# Side-chain edits in a minibinder against a DNA methyltransferase

The target was a DNA methyltransferase with the sequence: MSSTNGKVLPRELYPTPLEVVDALISKLTVRPTDKFLEPCYGTGAIFEKIALPQSQKSFAEIEKGIDYLTTDFGTQDVIITNPPFSLTEEFIRKSLSELAPDGTMAYLQRVNYLGSKKRLPFWFEIGFPPKCPIIVPRPRFVGGGSDSCEYAWFIWDNGNRFDIPQGLSHIVSVGHEVAA

The starting binder had the sequence: MAELLEEVREFIKTDIQAKMKFLFAVETGPPGAKRRFIDYIKYRFGDNPEVVRFAESLLEERSEEYRRRRRR

Structure prediction before any mutation:
Amino acid sequence: MSSTNGKVLPRELYPTPLEVVDALISKLTVRPTDKFLEPCYGTGAIFEKIALPQSQKSFAEIEKGIDYLTTDFGTQDVIITNPPFSLTEEFIRKSLSELAPDGTMAYLQRVNYLGSKKRLPFWFEIGFPPKCPIIVPRPRFVGGGSDSCEYAWFIWDNGNRFDIPQGLSHIVSVGHEVAA
Amino acid sequence: MAELLEEVREFIKTDIQAKMKFLFAVETGPPGAKRRFIDYIKYRFGDNPEVVRFAESLLEERSEEYRRRRRR
């Protein structure tokens, strides 16, 4: 699993870069009565930036004793997380089952997750995310190894809470925007 | 009507949220799961009693099949 001998630690051990989170949030409009869920709280990098009252926000985090896959959170209007890579398929399936009809969800994931041979049955069953902005520049995770990958936000957005085009696009991290 | 109900069947097969809500309701069976599935059907097709009854019948049929297989 994990090793320091020329290999990066498992992806799920690295905090989500704030500029990546900020870029997504800058495109997000929540509604006053929305309920928010973060299936994998991590360091709270995403959770703490969602502009809703604490009474409308919930999270799961295995390190805090809350296992998303075995906890019923009920219907949720907005679901955003950086999932544990080893459980990403299971997390997406559960989130899609819990999402309100006009709900919005966004999952941070490597772009190659869409094309890997191991994941062919999953994506042929699920279909690709309707909105898939690729993060530019390629993010580097604090404490990560020498390897970096293209990342995207995988977005399902019936409620159109994200000002992000359908299909493939780019999302520029905060602080890297091209001057007008 | 038959064309509309076939459209409902196709929607459950092809729309990922419909499919996940349907399968979750089949496997878990609690009222909340069924309600989320039916609400999603209404979101797509409106509050049409014939469509709702059909969607409920598909769910019951598949739930009964699922329970039968688990009892083996």
């Amino acid at each position: 699993m994990s090793s320091t001998n020329g290999k990066v630690l498992p992806r799920e051990l690295y905090p989500t870069p704030l500029e990546v989170v900020d870029a997504l949030i800058s495109k997000l409009t929540v509604r006053p009565t929305d309920k928010f869920l973060e299936p994998c709280y991590g360091t709270g990098a995403i959770f703490e930036k969602i502009a809703l009252p604490q009474s409308q926000k919930s999270f799961a985090e295995i390190e805090k004793g809350i296992d998303y896959l075995t906890t019923d959170f009920g219907t949720q209007d907005v679901i955003i997380t950086n999932p544990p890579f080893s459980l990403t398929e299971e997390f997406i399936r559960k989130s899609l089952s819990e999402l309100a009809p006009d709900g919005t969800m966004a999952y941070l994931q490597r772009v190659n997750y869409l094309g890997s041979k191991k994941r062919l049955p999953f994506w042929f069953e699920i279909g690709f995310p309707p909105k898939c902005p690729i993060i530019v520049p390629r993010p580097r995770f604090v404490g990560g190894g020498s390897d970096s990958c293209e990342y995207a936000w995988f977005i399902w957005d019936n409620g159109n809470r994200f000002d992000i085009p359908q299909g493939l696009s780019h999302i520029v991290s905060v602080g890297h925007e091209v001057a007008a | 009507m038959a064309e509309l109900l076939e459209e409902v069947r196709e929607f459950i097969k092809t729309d990922i949220q419909a499919k996940m809500k349907f399968l979750f309701a089949v496997e878990t069976g609690p009222p909340g799961a069924k309600r989320r599935f039916i609400d999603y059907i209404k979101y797509r097709f409106g509050d049409n009693p014939e469509v709702v009854r059909f969607a409920e019948s598909l769910l019951e049929e598949r739930s009964e099949e699922y329970r039968r297989r688990r009892r083996r």

All structures and effects described here came from computation, and none was measured experimentally.

1. The first variant changed binder tyrosine 40 to isoleucine. In helix 3, the tyrosine lay against target Pro101 and hydrogen-bonded to Asn158. Predicted affinity was essentially unchanged, and the starting design remained the baseline. Isoleucine kept the proline contact without the hydrogen bond, suggesting that this bond contributed little.

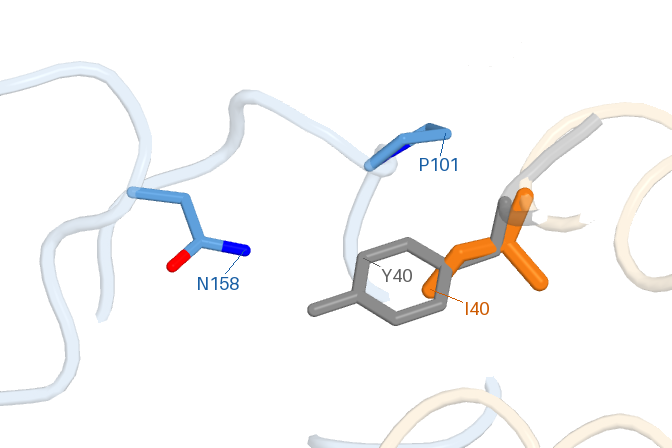
Tyrosine 40 (gray) to isoleucine (orange), with target Pro101 and Asn158 in blue. These views use one predicted model apiece and draw its polar contacts as dashes; a bond that most other predictions lack is treated as absent in the text.

2. In binder helix 2, isoleucine 16, which touched target Leu96 and Ile126, was changed to valine. Predicted affinity increased greatly, and this variant became the baseline. Valine kept both hydrophobic partners, while binder Lys19 gained a hydrogen bond to the backbone of target Glu125 and binder Phe24 reached target Arg93. The smaller side chain may have let the helix settle more favorably.

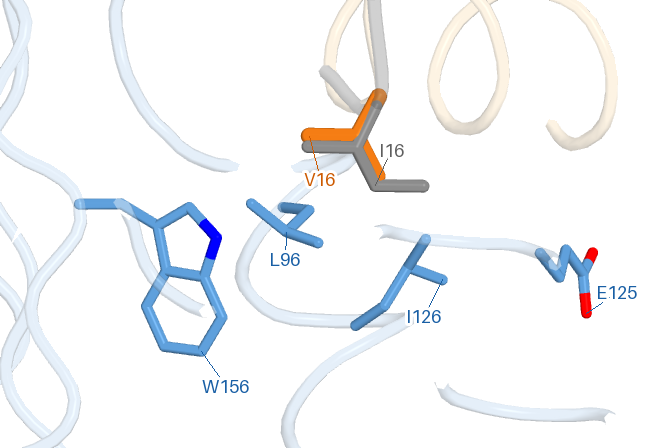
Isoleucine 16 to valine, with target Leu96, Glu125, Ile126 and Trp156.

3. Editing lysine 19 to arginine replaced the helix 2 residue that bonded to the backbone of target Glu125. The variant came out far behind in the prediction. Arginine retained both the bond and the positive charge, so the contacts did not explain the loss.

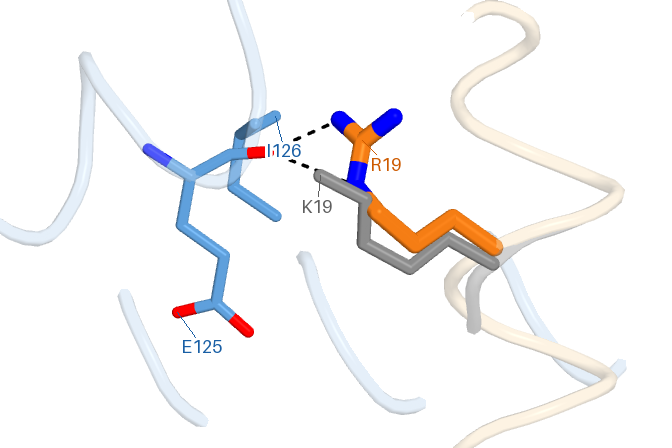
Lysine 19 to arginine, with target Glu125 and Ile126.

4. The same lysine 19, with its bond to target Glu125, was next changed to isoleucine. This was predicted to impair binding. Isoleucine only grazed the glutamate, and its inability to donate a side-chain hydrogen bond may have contributed.

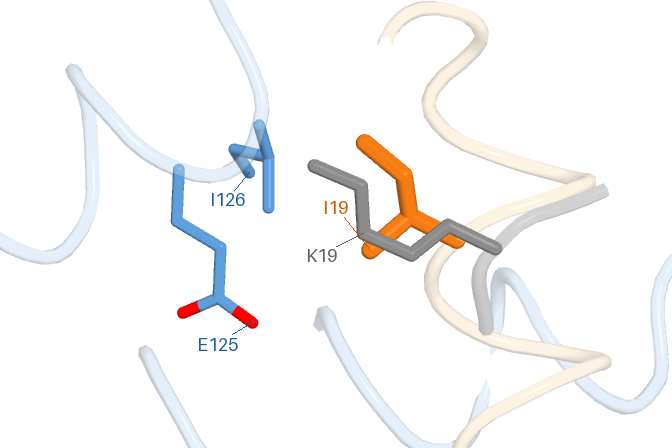
Lysine 19 to isoleucine, with target Glu125 and Ile126.

5. In helix 3, binder tyrosine 43 rested on the target loop residues Pro101 and Asp102 and was changed to glutamate. Predicted affinity decreased sharply. The binder could no longer be placed reliably, plausibly because a ring suited to covering proline had given way to a negative charge beside an aspartate.

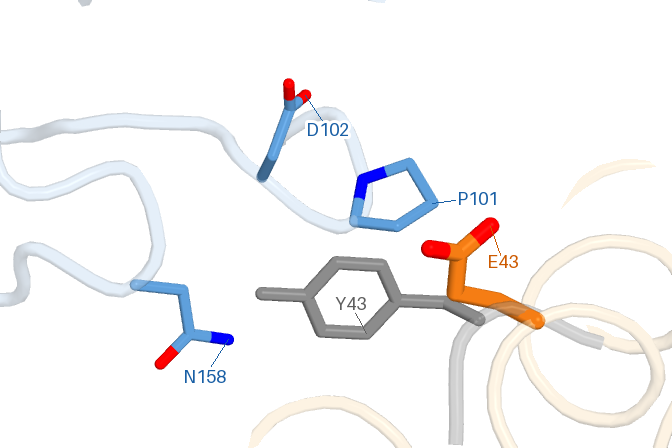
Tyrosine 43 to glutamate, with target Pro101, Asp102 and Asn158.

6. Changing phenylalanine 24 to asparagine replaced a ring on binder helix 2 that lay across Arg93, Lys94 and Ser97 of a target helix. The variant came out about level in the prediction and was not kept. Asparagine touched only Ser97, which suggested that the ring's wider contacts were dispensable.

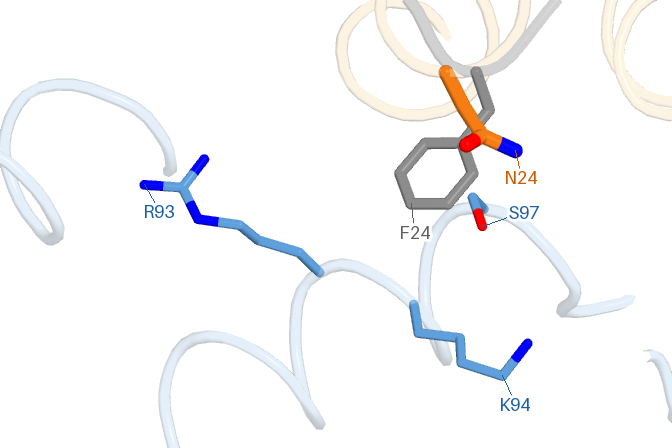
Phenylalanine 24 to asparagine, with target Arg93, Lys94 and Ser97.

7. Aspartate 39, in binder helix 3 and scarcely in contact with target Pro101, was changed to tyrosine. Predicted affinity decreased. The new ring settled against the proline, but binder Arg36 lost its contact with target Glu98, so the added bulk may have disturbed neighboring interactions.

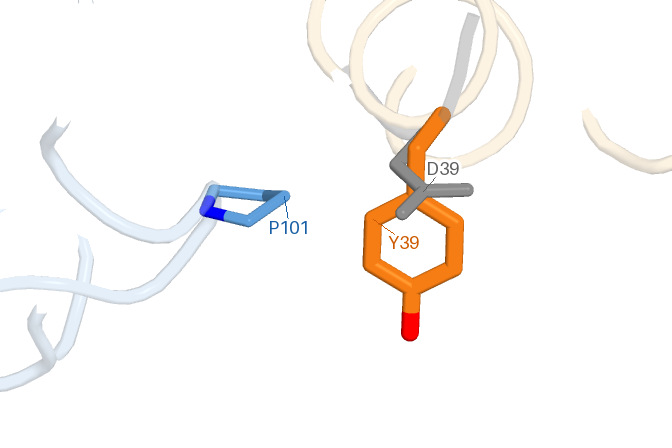
Aspartate 39 to tyrosine, with target Pro101.

8. Binder phenylalanine 24, spanning target Arg93, Lys94 and Ser97, was changed to leucine. The edit was predicted to impair binding severely. Leucine reached only Ser97, but so had asparagine, and lost contacts alone could not account for the difference.

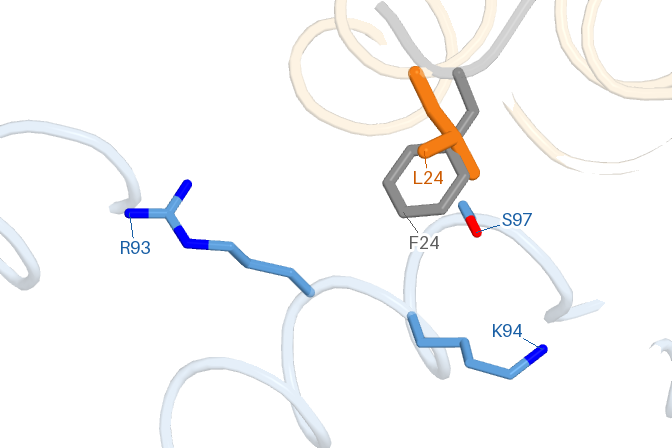
Phenylalanine 24 to leucine, with target Arg93, Lys94 and Ser97.

9. The edit of tyrosine 40 to histidine exchanged the binder ring that met target Pro101 and bonded to Asn158. Predicted affinity increased, and the baseline now carried His40 alongside Val16. Histidine retained only the proline contact. Elsewhere, binder Gln17 gained a hydrogen bond to the backbone of target Ala100 and binder Met20 reached target Glu125, although binder Lys21 and Arg36 lost their links to target Leu96 and Thr75, respectively. Since isoleucine had made no difference here, a compact, polar ring may have allowed a better overall fit.

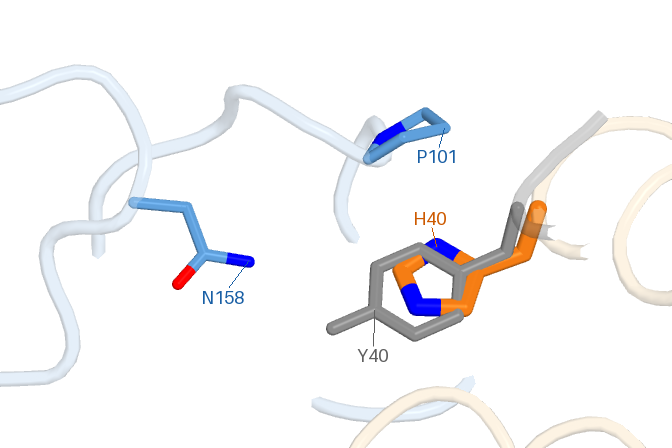
Tyrosine 40 to histidine, with target Pro101 and Asn158.

10. Alanine 2, in binder helix 1, had no lasting contact with the target and was changed to serine. Predicted affinity stayed about the same, and the edit was dropped. Serine likewise found no partner, consistent with a position outside the interface.

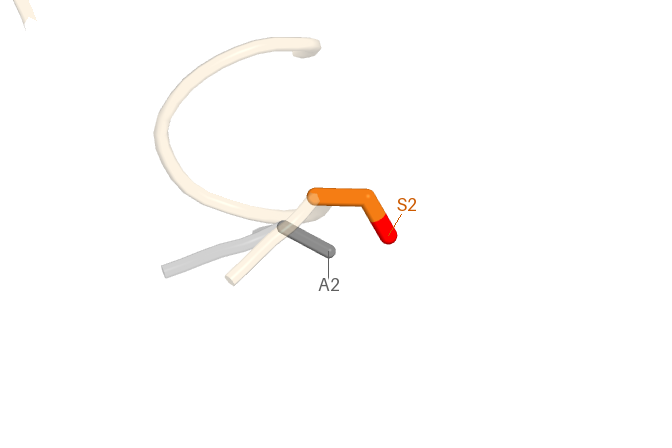
Alanine 2 to serine, with no target residue near enough to show.

11. Binder lysine 19, still bonded to the backbone of target Glu125, was changed to phenylalanine. The variant came out behind in the prediction. The ring leaned on the glutamate without a hydrogen bond, and binder Met20 lost touch with target Glu125 and Ile126. Nonpolar contact was apparently a poor substitute for an amine beside this acidic residue.

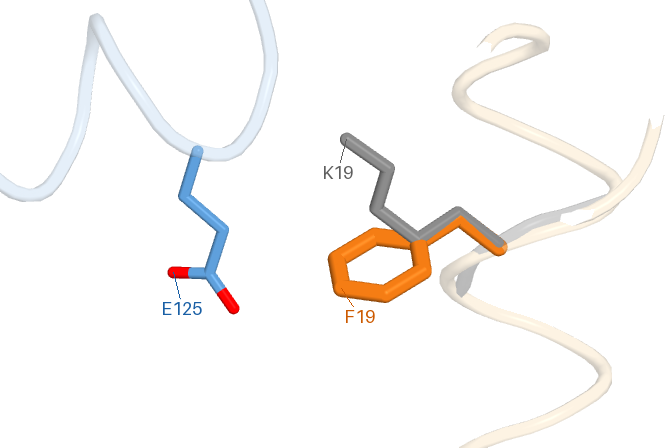
Lysine 19 to phenylalanine, with target Glu125.

12. In binder helix 3, arginine 36 was changed to tyrosine. The arginine had formed a salt bridge with target Asp72, bonded to the backbone of Ser97 and lain against Glu98. A large decrease in predicted affinity followed. No dependable bound arrangement emerged, probably because tyrosine lacked the charge and flexible reach to engage this acidic patch.

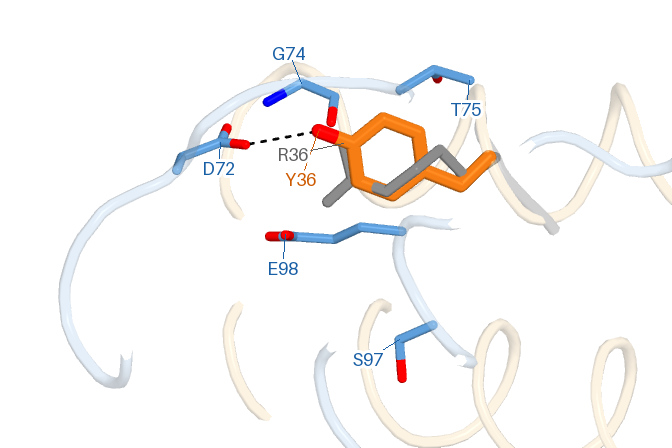
Arginine 36 to tyrosine, with target Asp72, Ser97 and Glu98.

13. Changing phenylalanine 24 to serine removed the binder ring that covered target Arg93, Lys94 and Ser97. Predicted binding was little altered, and the baseline stood. Serine merely brushed Ser97, while binder Pro30 gained contact with target Asp72. As with asparagine, the site seemed to tolerate a small polar residue.

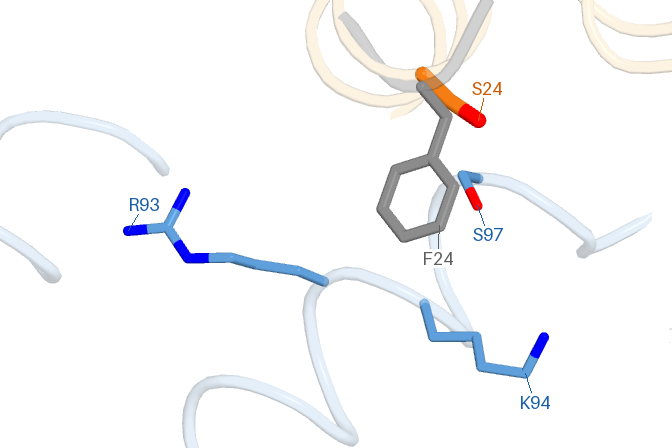
Phenylalanine 24 to serine, with target Arg93, Lys94 and Ser97.

14. Glutamine 17, in binder helix 2, touched target Leu99 and bonded to the backbone of Ala100. Its change to valine came out roughly even in the prediction and was not carried forward. Valine held only the leucine contact, and binder Arg36 let go of target Ser97 and Glu98. A new hydrogen bond between binder Asp15 and target Asn158 may have offset these losses.

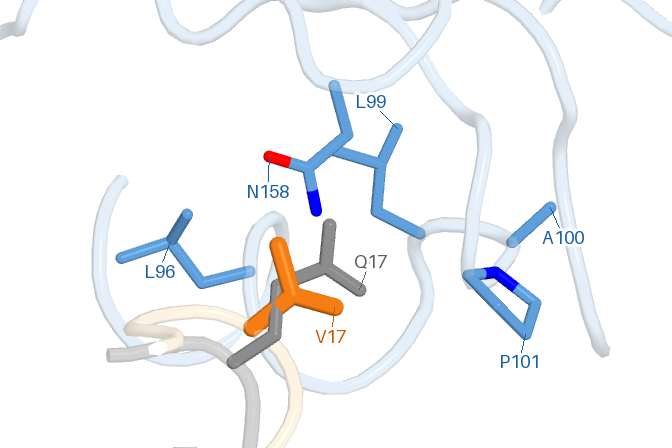
Glutamine 17 to valine, with target Leu99, Ala100 and Asn158.

15. Also in helix 2, lysine 21 was changed to valine. The lysine had run along target Ser97 and hydrogen-bonded to the backbone of Leu99. Predicted affinity decreased steeply. Valine hardly reached the serine, and binder Phe24 lost contact with target Arg93 and Lys94. New hydrogen bonds from binder Gln17 and His40 apparently could not make up for the missing lysine.

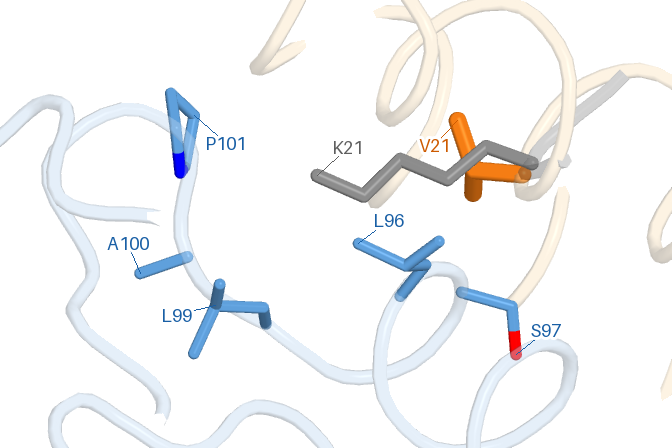
Lysine 21 to valine, with target Leu96, Ser97 and Leu99.

16. The edit of lysine 21 to arginine again replaced the binder's link to target Ser97 and Leu99. It was predicted to impair binding greatly. Arginine bonded to the backbone of both residues, but binder Arg36 lost its hold on target Ser97 and Glu98. The larger charged group may have competed with Arg36 for the same stretch of target.

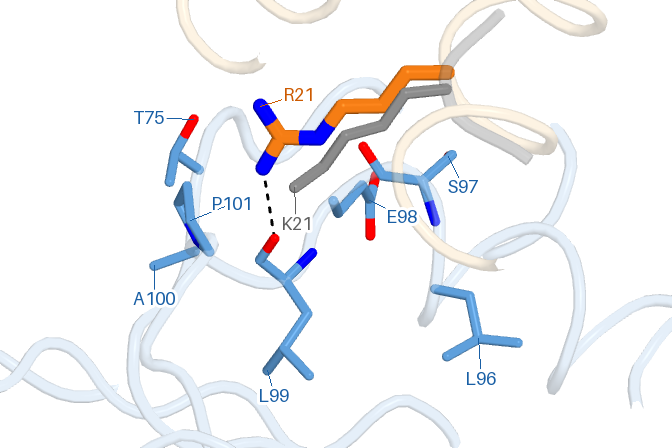
Lysine 21 to arginine, with target Ser97, Glu98 and Leu99.

17. Phenylalanine 24 to leucine was tested on the baseline containing His40, where the ring still met target Arg93, Lys94 and Ser97. The variant came out far behind in the prediction. Leucine kept only Ser97, and binder Pro30 reached target Asp72, much as with serine. A branched, nonpolar side chain may have sat poorly on this polar surface, though the contacts left the cause open.

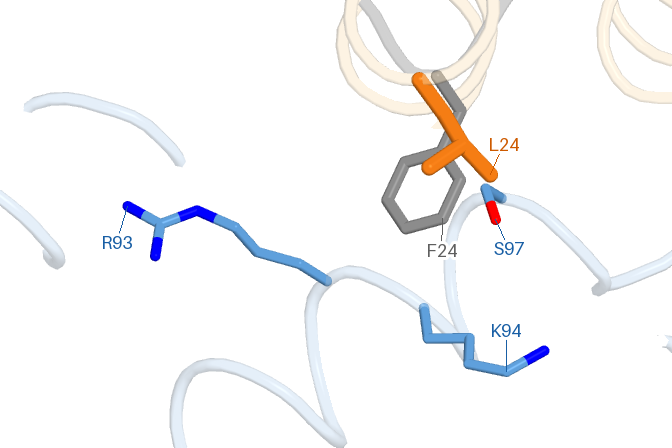
Phenylalanine 24 to leucine, with target Arg93, Lys94 and Ser97.

18. Binder lysine 21, lying against target Ser97 and bonded to the backbone of Leu99, was changed to proline. Predicted affinity decreased greatly, and the binder's placement became uncertain. Proline removed the amine and probably also distorted helix 2, since it cannot donate a backbone hydrogen bond.

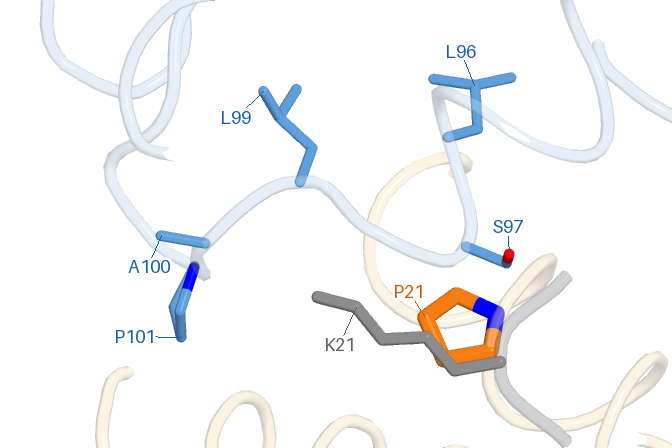
Lysine 21 to proline, with target Leu96, Ser97 and Leu99.

The best design combined isoleucine 16 to valine with tyrosine 40 to histidine. It came out far ahead of the starting binder in the prediction, with a confidently modelled interface.

Its sequence was: MAELLEEVREFIKTDVQAKMKFLFAVETGPPGAKRRFIDHIKYRFGDNPEVVRFAESLLEERSEEYRRRRRR

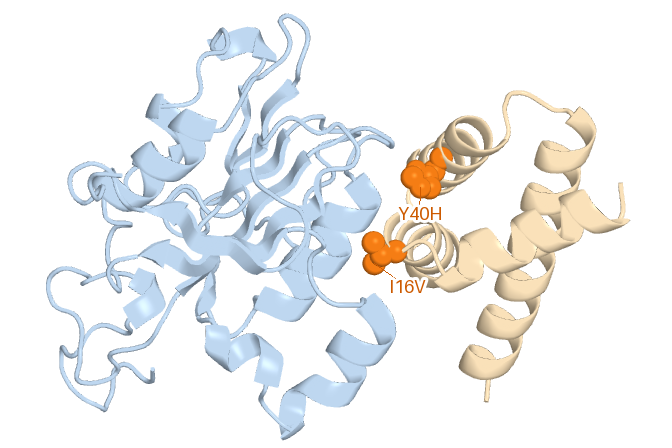
The final complex, with the target pale blue, the binder pale orange, and binder Val16 and His40 as orange spheres.

The predictions favored an interface carried by binder helices 2 and 3. On helix 2, Val16 and Met20 covered the hydrophobic target residues Leu96 and Ile126. Valine was much preferred to isoleucine, while the methionine was never varied. Lysine was favored at positions 19 and 21, where it bonded to the target backbone at Glu125 and Leu99. On helix 3, the predictions favored arginine at 36 for the acidic patch around target Asp72, and histidine at 40 and tyrosine at 43 as rings against target Pro101.

Binder position 17 tolerated valine, and position 24 accepted small polar residues as well as phenylalanine. The changes to avoid, by prediction, were leucine at 24, tyrosine at 36 or 39, glutamate at 43, and every replacement tried for Lys19 or Lys21, including arginine despite its matching charge.